Client: The target is a DUF3558 domain-containing protein from a Chloroflexota bacterium, or possibly one domain of it.

Its sequence is: MARLTTLLLLAFVATACGSGPAASPSGQPSPAPSTAPPGSSSGGVPGDVAAFGGALRAAGATVTELGTFDPDPLGGRGVRLCVSGQLVNVYTFDTEQDRQAEADRIDPDDPGNLGTVMVSWAGKPRFWQRDRILVLYLGEDPAVEAGISGVLGQPFARGEGRPPPGPDSNAC

My starting nanobody is: QVQLQESGGGLVQPGGSLRLSCAASGSIISMDSLGWYRQPPGKQREWVATIKRDDTKVYADSVKGRFAISRDNAKNTVYLQMNDLKPEDTAVYYCNALPGNLVSWGQGTQVTVSS

Co-folded model of the target and the binder:
Amino acid sequence: MARLTTLLLLAFVATACGSGPAASPSGQPSPAPSTAPPGSSSGGVPGDVAAFGGALRAAGATVTELGTFDPDPLGGRGVRLCVSGQLVNVYTFDTEQDRQAEADRIDPDDPGNLGTVMVSWAGKPRFWQRDRILVLYLGEDPAVEAGISGVLGQPFARGEGRPPPGPDSNAC
Amino acid sequence: QVQLQESGGGLVQPGGSLRLSCAASGSIISMDSLGWYRQPPGKQREWVATIKRDDTKVYADSVKGRFAISRDNAKNTVYLQMNDLKPEDTAVYYCNALPGNLVSWGQGTQVTVSS
């Protein structure tokens, strides 16, 4: 069977829910998670990428989605973010099982080793994972690395990679 | 997996011109960027020029107005036209390609600008 690509981009724009119970005073003047909304009342980009970007913004980073990239030799789909002036690469998957299968290929101490293939990452790779995403940072800005780690915990893999192709190669 | 091969280097007098070529073993249409870099004697490799997928071209200040990057997608080749060469342009010149988050480099071609 040939690979079949989905014809439909399903962008669900979820309208905000209407709920207003007598909320106890929270620290915020009207944040009312008054209803446990089915999946967040604010729509937008796919949930796991949007949740990651939102958590980075809440921690003080700027976050802009720059578009897609070719995820090979890993699977999934690639989404490139600009996080406080640095490229951050997000691999998205349909399921946590698919994400875990790809994460398991990555040698935690030598991320250029993907099992049956060796690759040269363009920089010093650090990988994080959560839900249905892998996050790859190849830059050298310690504030950006610390911000990602603050949201996602410690990277599960890190290594040396290959020197980046020039000064600003990870700038955006 | 993409293999890159540079050619066109050589010895040239100051003020002269050279055209470097970089032939790729596969399609360059899918590359996020293609670039030229150089390593002068005793110095670290430095960026020279980049051509992006949308044909945007960017140059290091030291070569603006003298060097021109271009590509021929049908031949899977990137070019660097170097005019008004100076002794400080002496270096091994490398091309590279960035498919996704990986980097491929060629072996390099020597350019020597000497009176």
């Amino acid at each position: 069977m040939a690979r079949l690509t989905t014809l439909l981009l399903l962008a669900f724009v979820a309208t905000a829910c209407g709920s207003g119970p007598a909320a106890s005073p929270s620290g915020q003047p009207s944040p009312a998670p008054s209803t446990a909304p089915p999946g967040s009342s604010s729509g937008g980009v796919p949930g796991d990428v949007a949740a990651f970007g939102g958590a980075l913004r809440a921690a003080g980073a700027t976050v802009t989605e720059l578009g897609t990239f070719d995820p090979d030799p890993l699977g999934g789909r690639g989404v490139r973010l600009c996080v406080s002036g640095q490229l951050v690469n997000v691999y998205t998957f349909d399921t946590e099982q698919d994400r875990q299968a790809e994460a398991d290929r990555i040698d935690p101490d030598d991320p250029g080793n993907l099992g049956t293939v060796m690759v040269s990452w363009a920089g010093k790779p650090r990988f994080w994972q959560r839900d249905r995403i892998l996050v790859l940072y190849l830059g050298e800005d310690p504030a950006v690395e610390a911000g990602i780690s603050g949201v996602l915990g410690q990277p599960f893999a890190r290594g040396e990679g290959r020197p980046p192709p020039g000064p600003d190669s990870n700038a955006c | 997996q993409v293999q890159l091969q540079e050619s066109g280097g050589g010895l040239v007098q100051p003020g002269g011109s050279l055209r470097l070529s970089c032939a790729a073993s596969g399609s360059i249409i899918s590359m996020d960027s293609l670039g030229w870099y150089r390593q002068p004697p005793g110095k670290q490799r430095e960026w020279v020029a980049t051509i992006k997928r949308d044909d945007t071209k960017v140059y290091a200040d030291s070569v603006k107005g003298r060097f021109a990057i271009s590509r021929d997608n049908a031949k899977n080749t990137v070019y660097l036209q170097m005019n008004d060469l100076k002794p400080e342009d002496t270096a091994v010149y490398y091309c590279n390609a960035l498919p996704g988050n990986l980097v491929s480099w060629g072996q390099g071609t020597q350019v020597t600008v000497s009176s």

What is the site like?

Consultant: It combines strand residues with loops, one rich in proline. All structures and binding changes here come from computer prediction, not from experiments. Numbering is sequential along each chain, without an antibody scheme. The starting nanobody has no reliably placed pose.

Client: What does G100E do, in the binder's CDR3?

Consultant: This mutant is expected to be a weaker binder. It adds charge and restricts a flexible backbone, but neither version docks convincingly, so contacts cannot explain the drop.

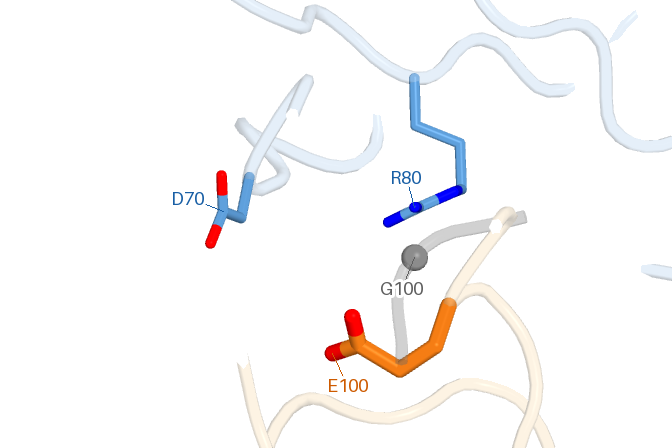
G100E near target D70 and R80, with the old side chain gray, the new one orange and target residues blue. In every panel, a dashed line is a polar contact in that particular model; a bond that most other predictions lack is treated as absent in the text.

Client: And N96G, also in CDR3?

Consultant: Predicted binding is about unchanged. Removing the amide leaves the pose just as uncertain, and the starting design remains the incumbent, our best so far.

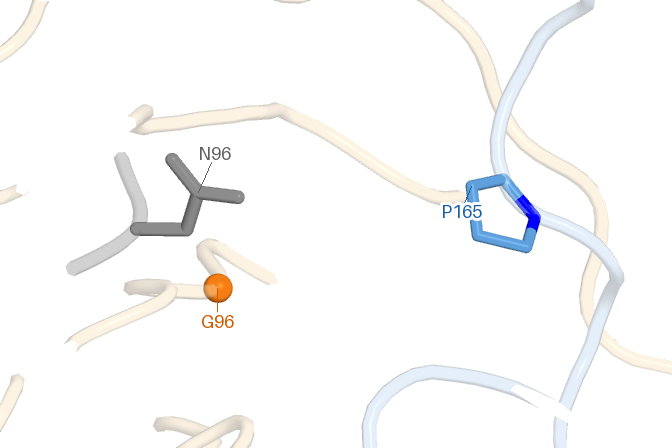
N96G beside target P165.

Client: What about G100E with its neighbor N101T?

Consultant: Expect a weaker binder, still without a settled pose. G100E alone also does worse, so the threonine's effect is unclear.

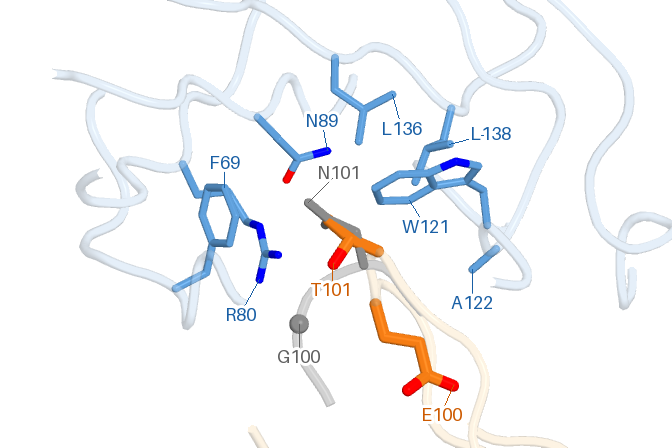
N101T and G100E, with target residues including F69, R80, N89 and W121.

Client: How does D32I fare, in CDR1?

Consultant: Trading the acid for a branched hydrocarbon is predicted to give a weaker binder. There is no dependable interface before or after to show why.

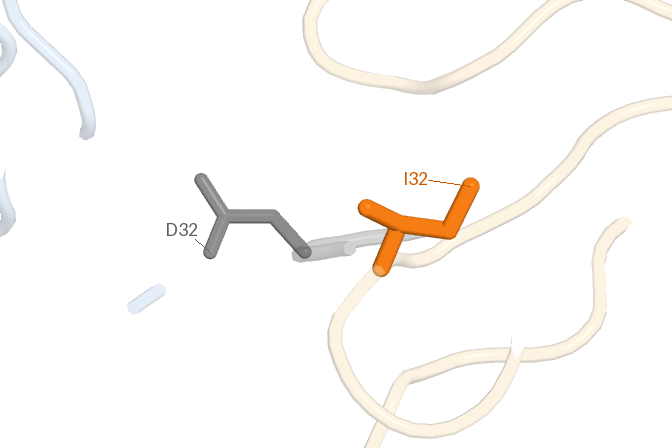
D32I, with the old binder overlaid on the new pose and no target residue near enough to draw.

Client: And N96D plus V103L in CDR3?

Consultant: The pair is expected to make a weaker binder. One adds charge and the other bulk, but placement stays uncertain and neither can be singled out.

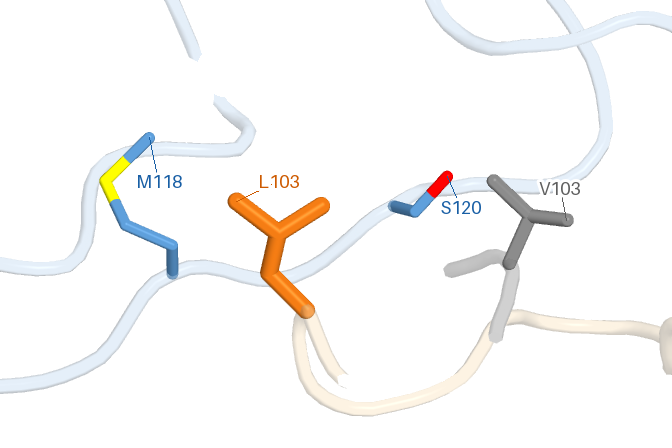
V103L near target M118 and S120, with the old binder overlaid on the new pose.

Client: What happens with L102T, in the same loop?

Consultant: This mutant is expected to be a stronger binder and becomes the incumbent. A credible pose appears, with T102 against target V119 and W121. Threonine's methyl group plausibly suits that nonpolar patch, though leucine is nonpolar too, so the contacts don't explain the advantage.

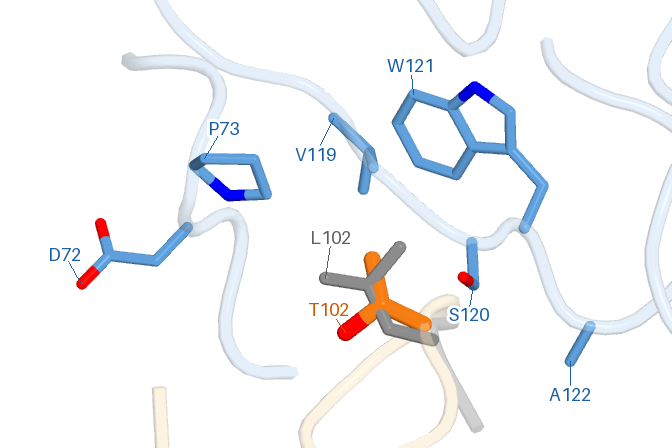
L102T among target residues including P73, V119 and W121.

Client: And T102H?

Consultant: A much weaker binder is predicted. Threonine's contacts with target V119 and W121 give way to an uncertain pose. A rigid, polar ring may fit that patch poorly.

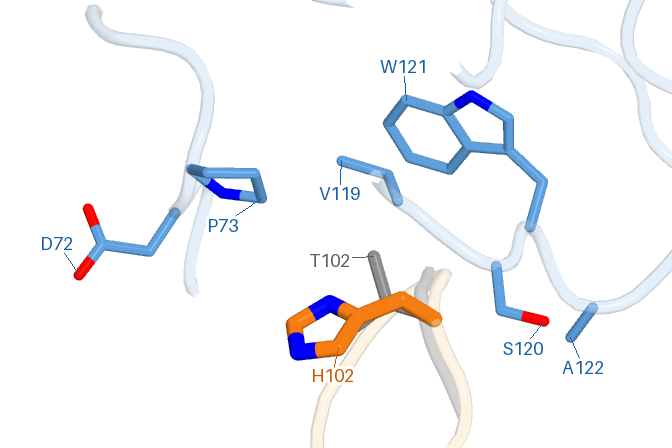
T102H among target residues including P73, V119 and W121.

Client: What does G100E do on this incumbent?

Consultant: It is expected to be a far weaker binder. The glycine just grazes target D70 and R80, and with glutamate the pose becomes unreliable. Repulsion from D70 or lost backbone freedom could be responsible.

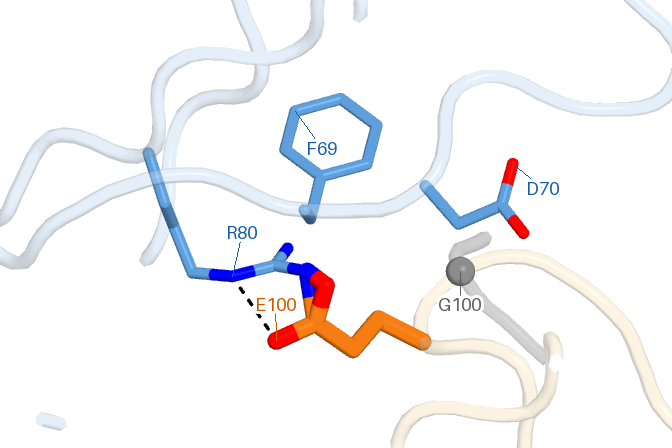
G100E with target F69, D70 and R80.

Client: How about S33A in CDR1, together with T102L?

Consultant: The prediction is a stronger binder, and both substitutions carry forward. Serine has no lasting target contact, whereas A33 rests on target P165. L102 keeps V119 and W121 and also reaches P73.

Elsewhere, binder N96 now meets P165 and hydrogen-bonds to the P163 backbone. However, binder R45 approaches the like-charged R162, and binder L98 and N101 lose touch with A122 and F69, respectively.

With leucine restored, this mutant differs from the start only by S33A, so alanine accounts for the gain over that design. Its methyl group probably suits the proline ring better than a hydroxyl does.

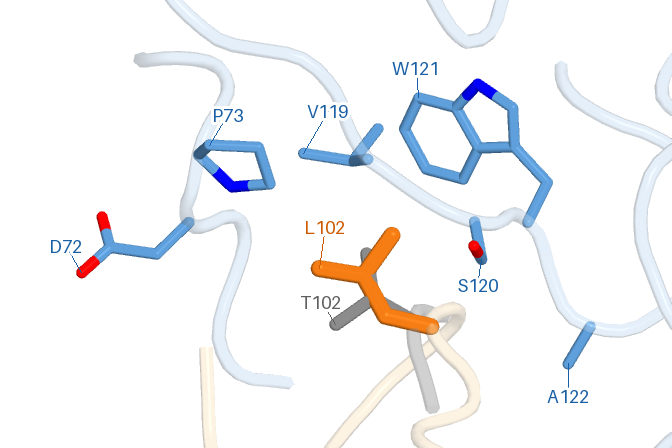
T102L among target residues including P73, V119 and W121.

Client: What about L34F, in CDR1, with V103I?

Consultant: Together they should give a much weaker binder, according to the prediction. In the incumbent, L34 only brushes target P165, while V103 pairs backbones with S120 and lies against S120, A122 and R162. The mutant has no trustworthy pose. Either larger side chain might cause crowding.

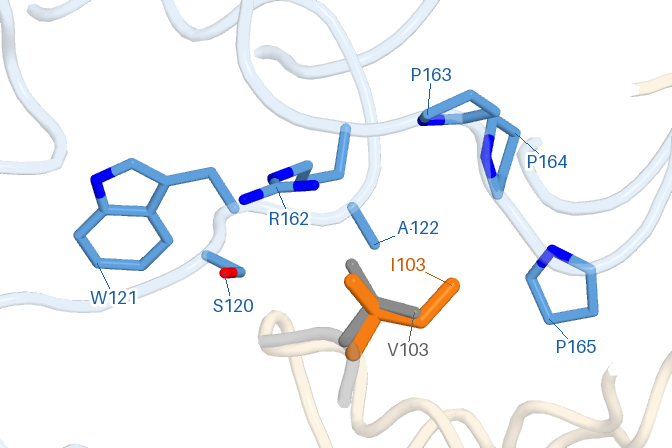
V103I with target residues including S120, A122 and R162.

Client: And A33W with N101I?

Consultant: This is expected to be a far weaker binder. Beforehand, A33 touches target P165, and N101 hydrogen-bonds to R80 and Y91, pairs backbones with A122, and nestles among N89, W121, L136 and L138. Afterwards, the docking is uncertain. Isoleucine cannot make the amide's hydrogen bonds, and tryptophan may be too large, but their effects cannot be separated.

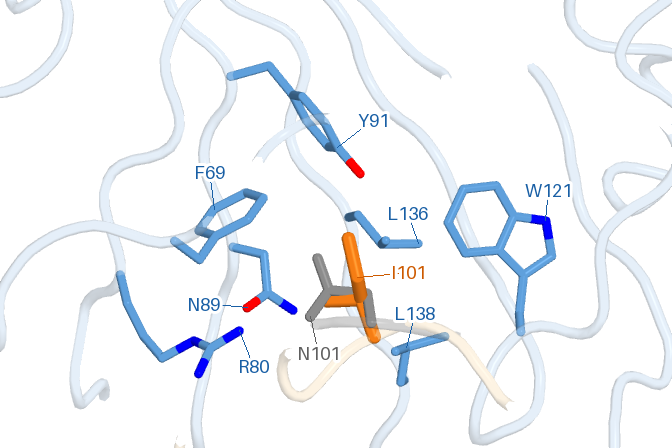
N101I with target residues including R80, Y91, W121 and L138.

Client: What comes of T50N, in CDR2, plus V103P?

Consultant: Modelling points to a much weaker binder. T50's hydrogen bond to the target P165 backbone and V103's pairing with S120 give way to an unresolved pose. Proline lacks the backbone NH used in such pairing, a plausible cause, though T50N may contribute.

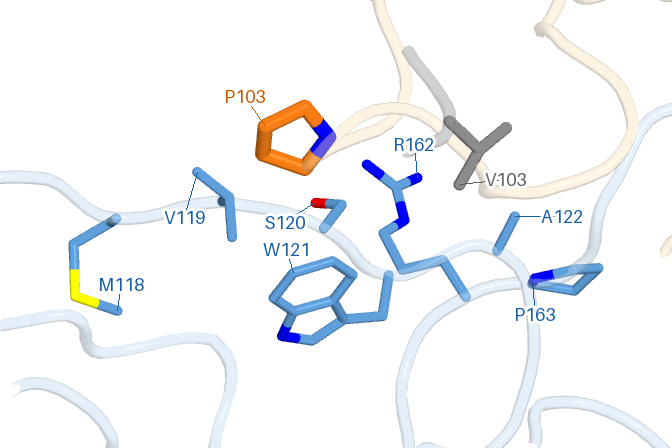
V103P overlaid on the earlier design's pose, with target residues including S120, A122 and R162.

Client: How does P99Y do, in CDR3?

Consultant: It is expected to be a much stronger binder and takes over as the incumbent. Proline makes no consistent target contact, while Y99 lies against target D70 and hydrogen-bonds to it. Binder N101 also regains F69. Tyrosine's reach and hydrogen-bonding ability likely suit this acidic loop residue.

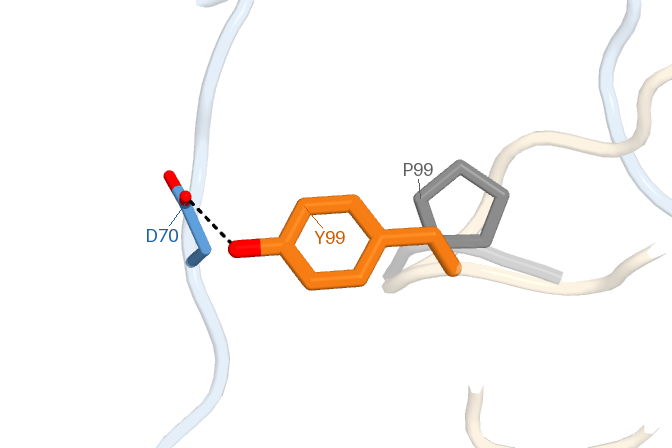
P99Y beside target D70.

Client: And L34P?

Consultant: A far weaker binder is expected. Leucine's faint contact with target P165 goes, as do binder T50's packing there and the hydrogen bonds from binder N96 and W105 to the P163 backbone. Binder R53 also nears the like-charged R80. Such widespread changes suggest that proline distorts the scaffold supporting the interface.

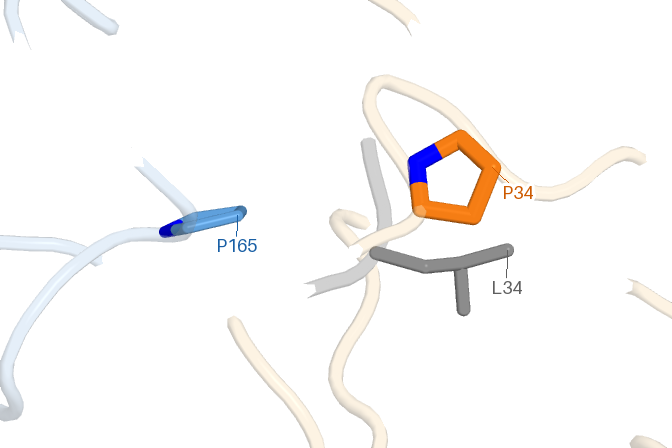
L34P near target P165.

Client: What about N96W?

Consultant: That mutant is predicted to be a much weaker binder. Tryptophan still touches target P165, but its hydrogen bond goes to that residue's backbone instead of P163's. Binder Y37 gains contact with P165 yet loses its bond to G166, while A33's packing and T50's bond at P165 disappear. The large ring probably displaces the proline-rich loop.

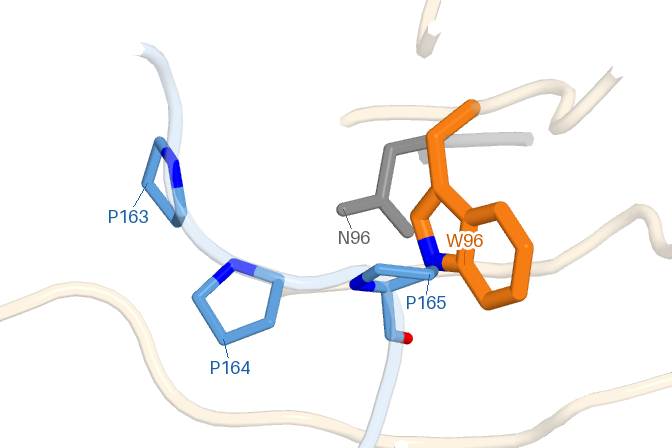
N96W with target P163, P164 and P165.

Client: Which design comes out best overall?

Consultant: The one carrying S33A and P99Y. It has a confidently modelled interface and is expected to be a far stronger binder than the start.

Its sequence is: QVQLQESGGGLVQPGGSLRLSCAASGSIISMDALGWYRQPPGKQREWVATIKRDDTKVYADSVKGRFAISRDNAKNTVYLQMNDLKPEDTAVYYCNALYGNLVSWGQGTQVTVSS

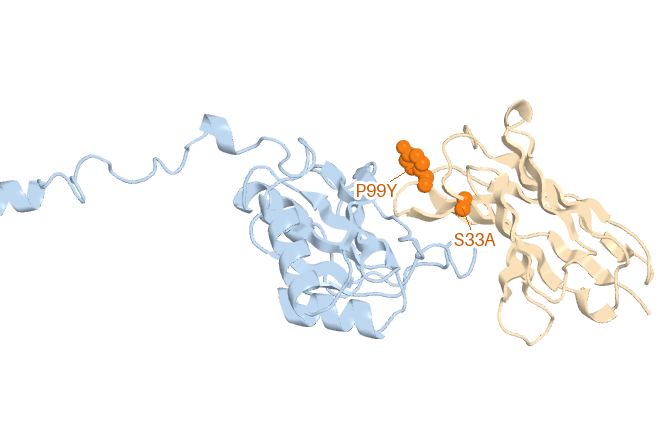
The final complex, target pale blue and binder pale orange, with side chains that differ from the start as orange spheres.

Client: So what does this target want from a binder?

Consultant: The predictions favor a CDR3 with tyrosine at 99 for target D70, glycine at 100, and asparagine at 101 to bond with R80 and Y91. Leucine at 102 covers P73, V119 and W121, though threonine also serves, and valine at 103 pairs backbones with S120.

For the target's P163 to P167 stretch, they favor small, nonpolar A33 and the hydrocarbon of L98 against P165, with W47 against G166 and P167. Binder Y37, T50, N96 and W105 supply hydrogen bonds to that stretch's backbone.

They disfavor glutamate at 100, histidine at 102, proline at 34 and tryptophan at 96. Bulk at 33 or 34 and replacements at 50, 101 or 103 also look risky, although that evidence comes only from paired substitutions.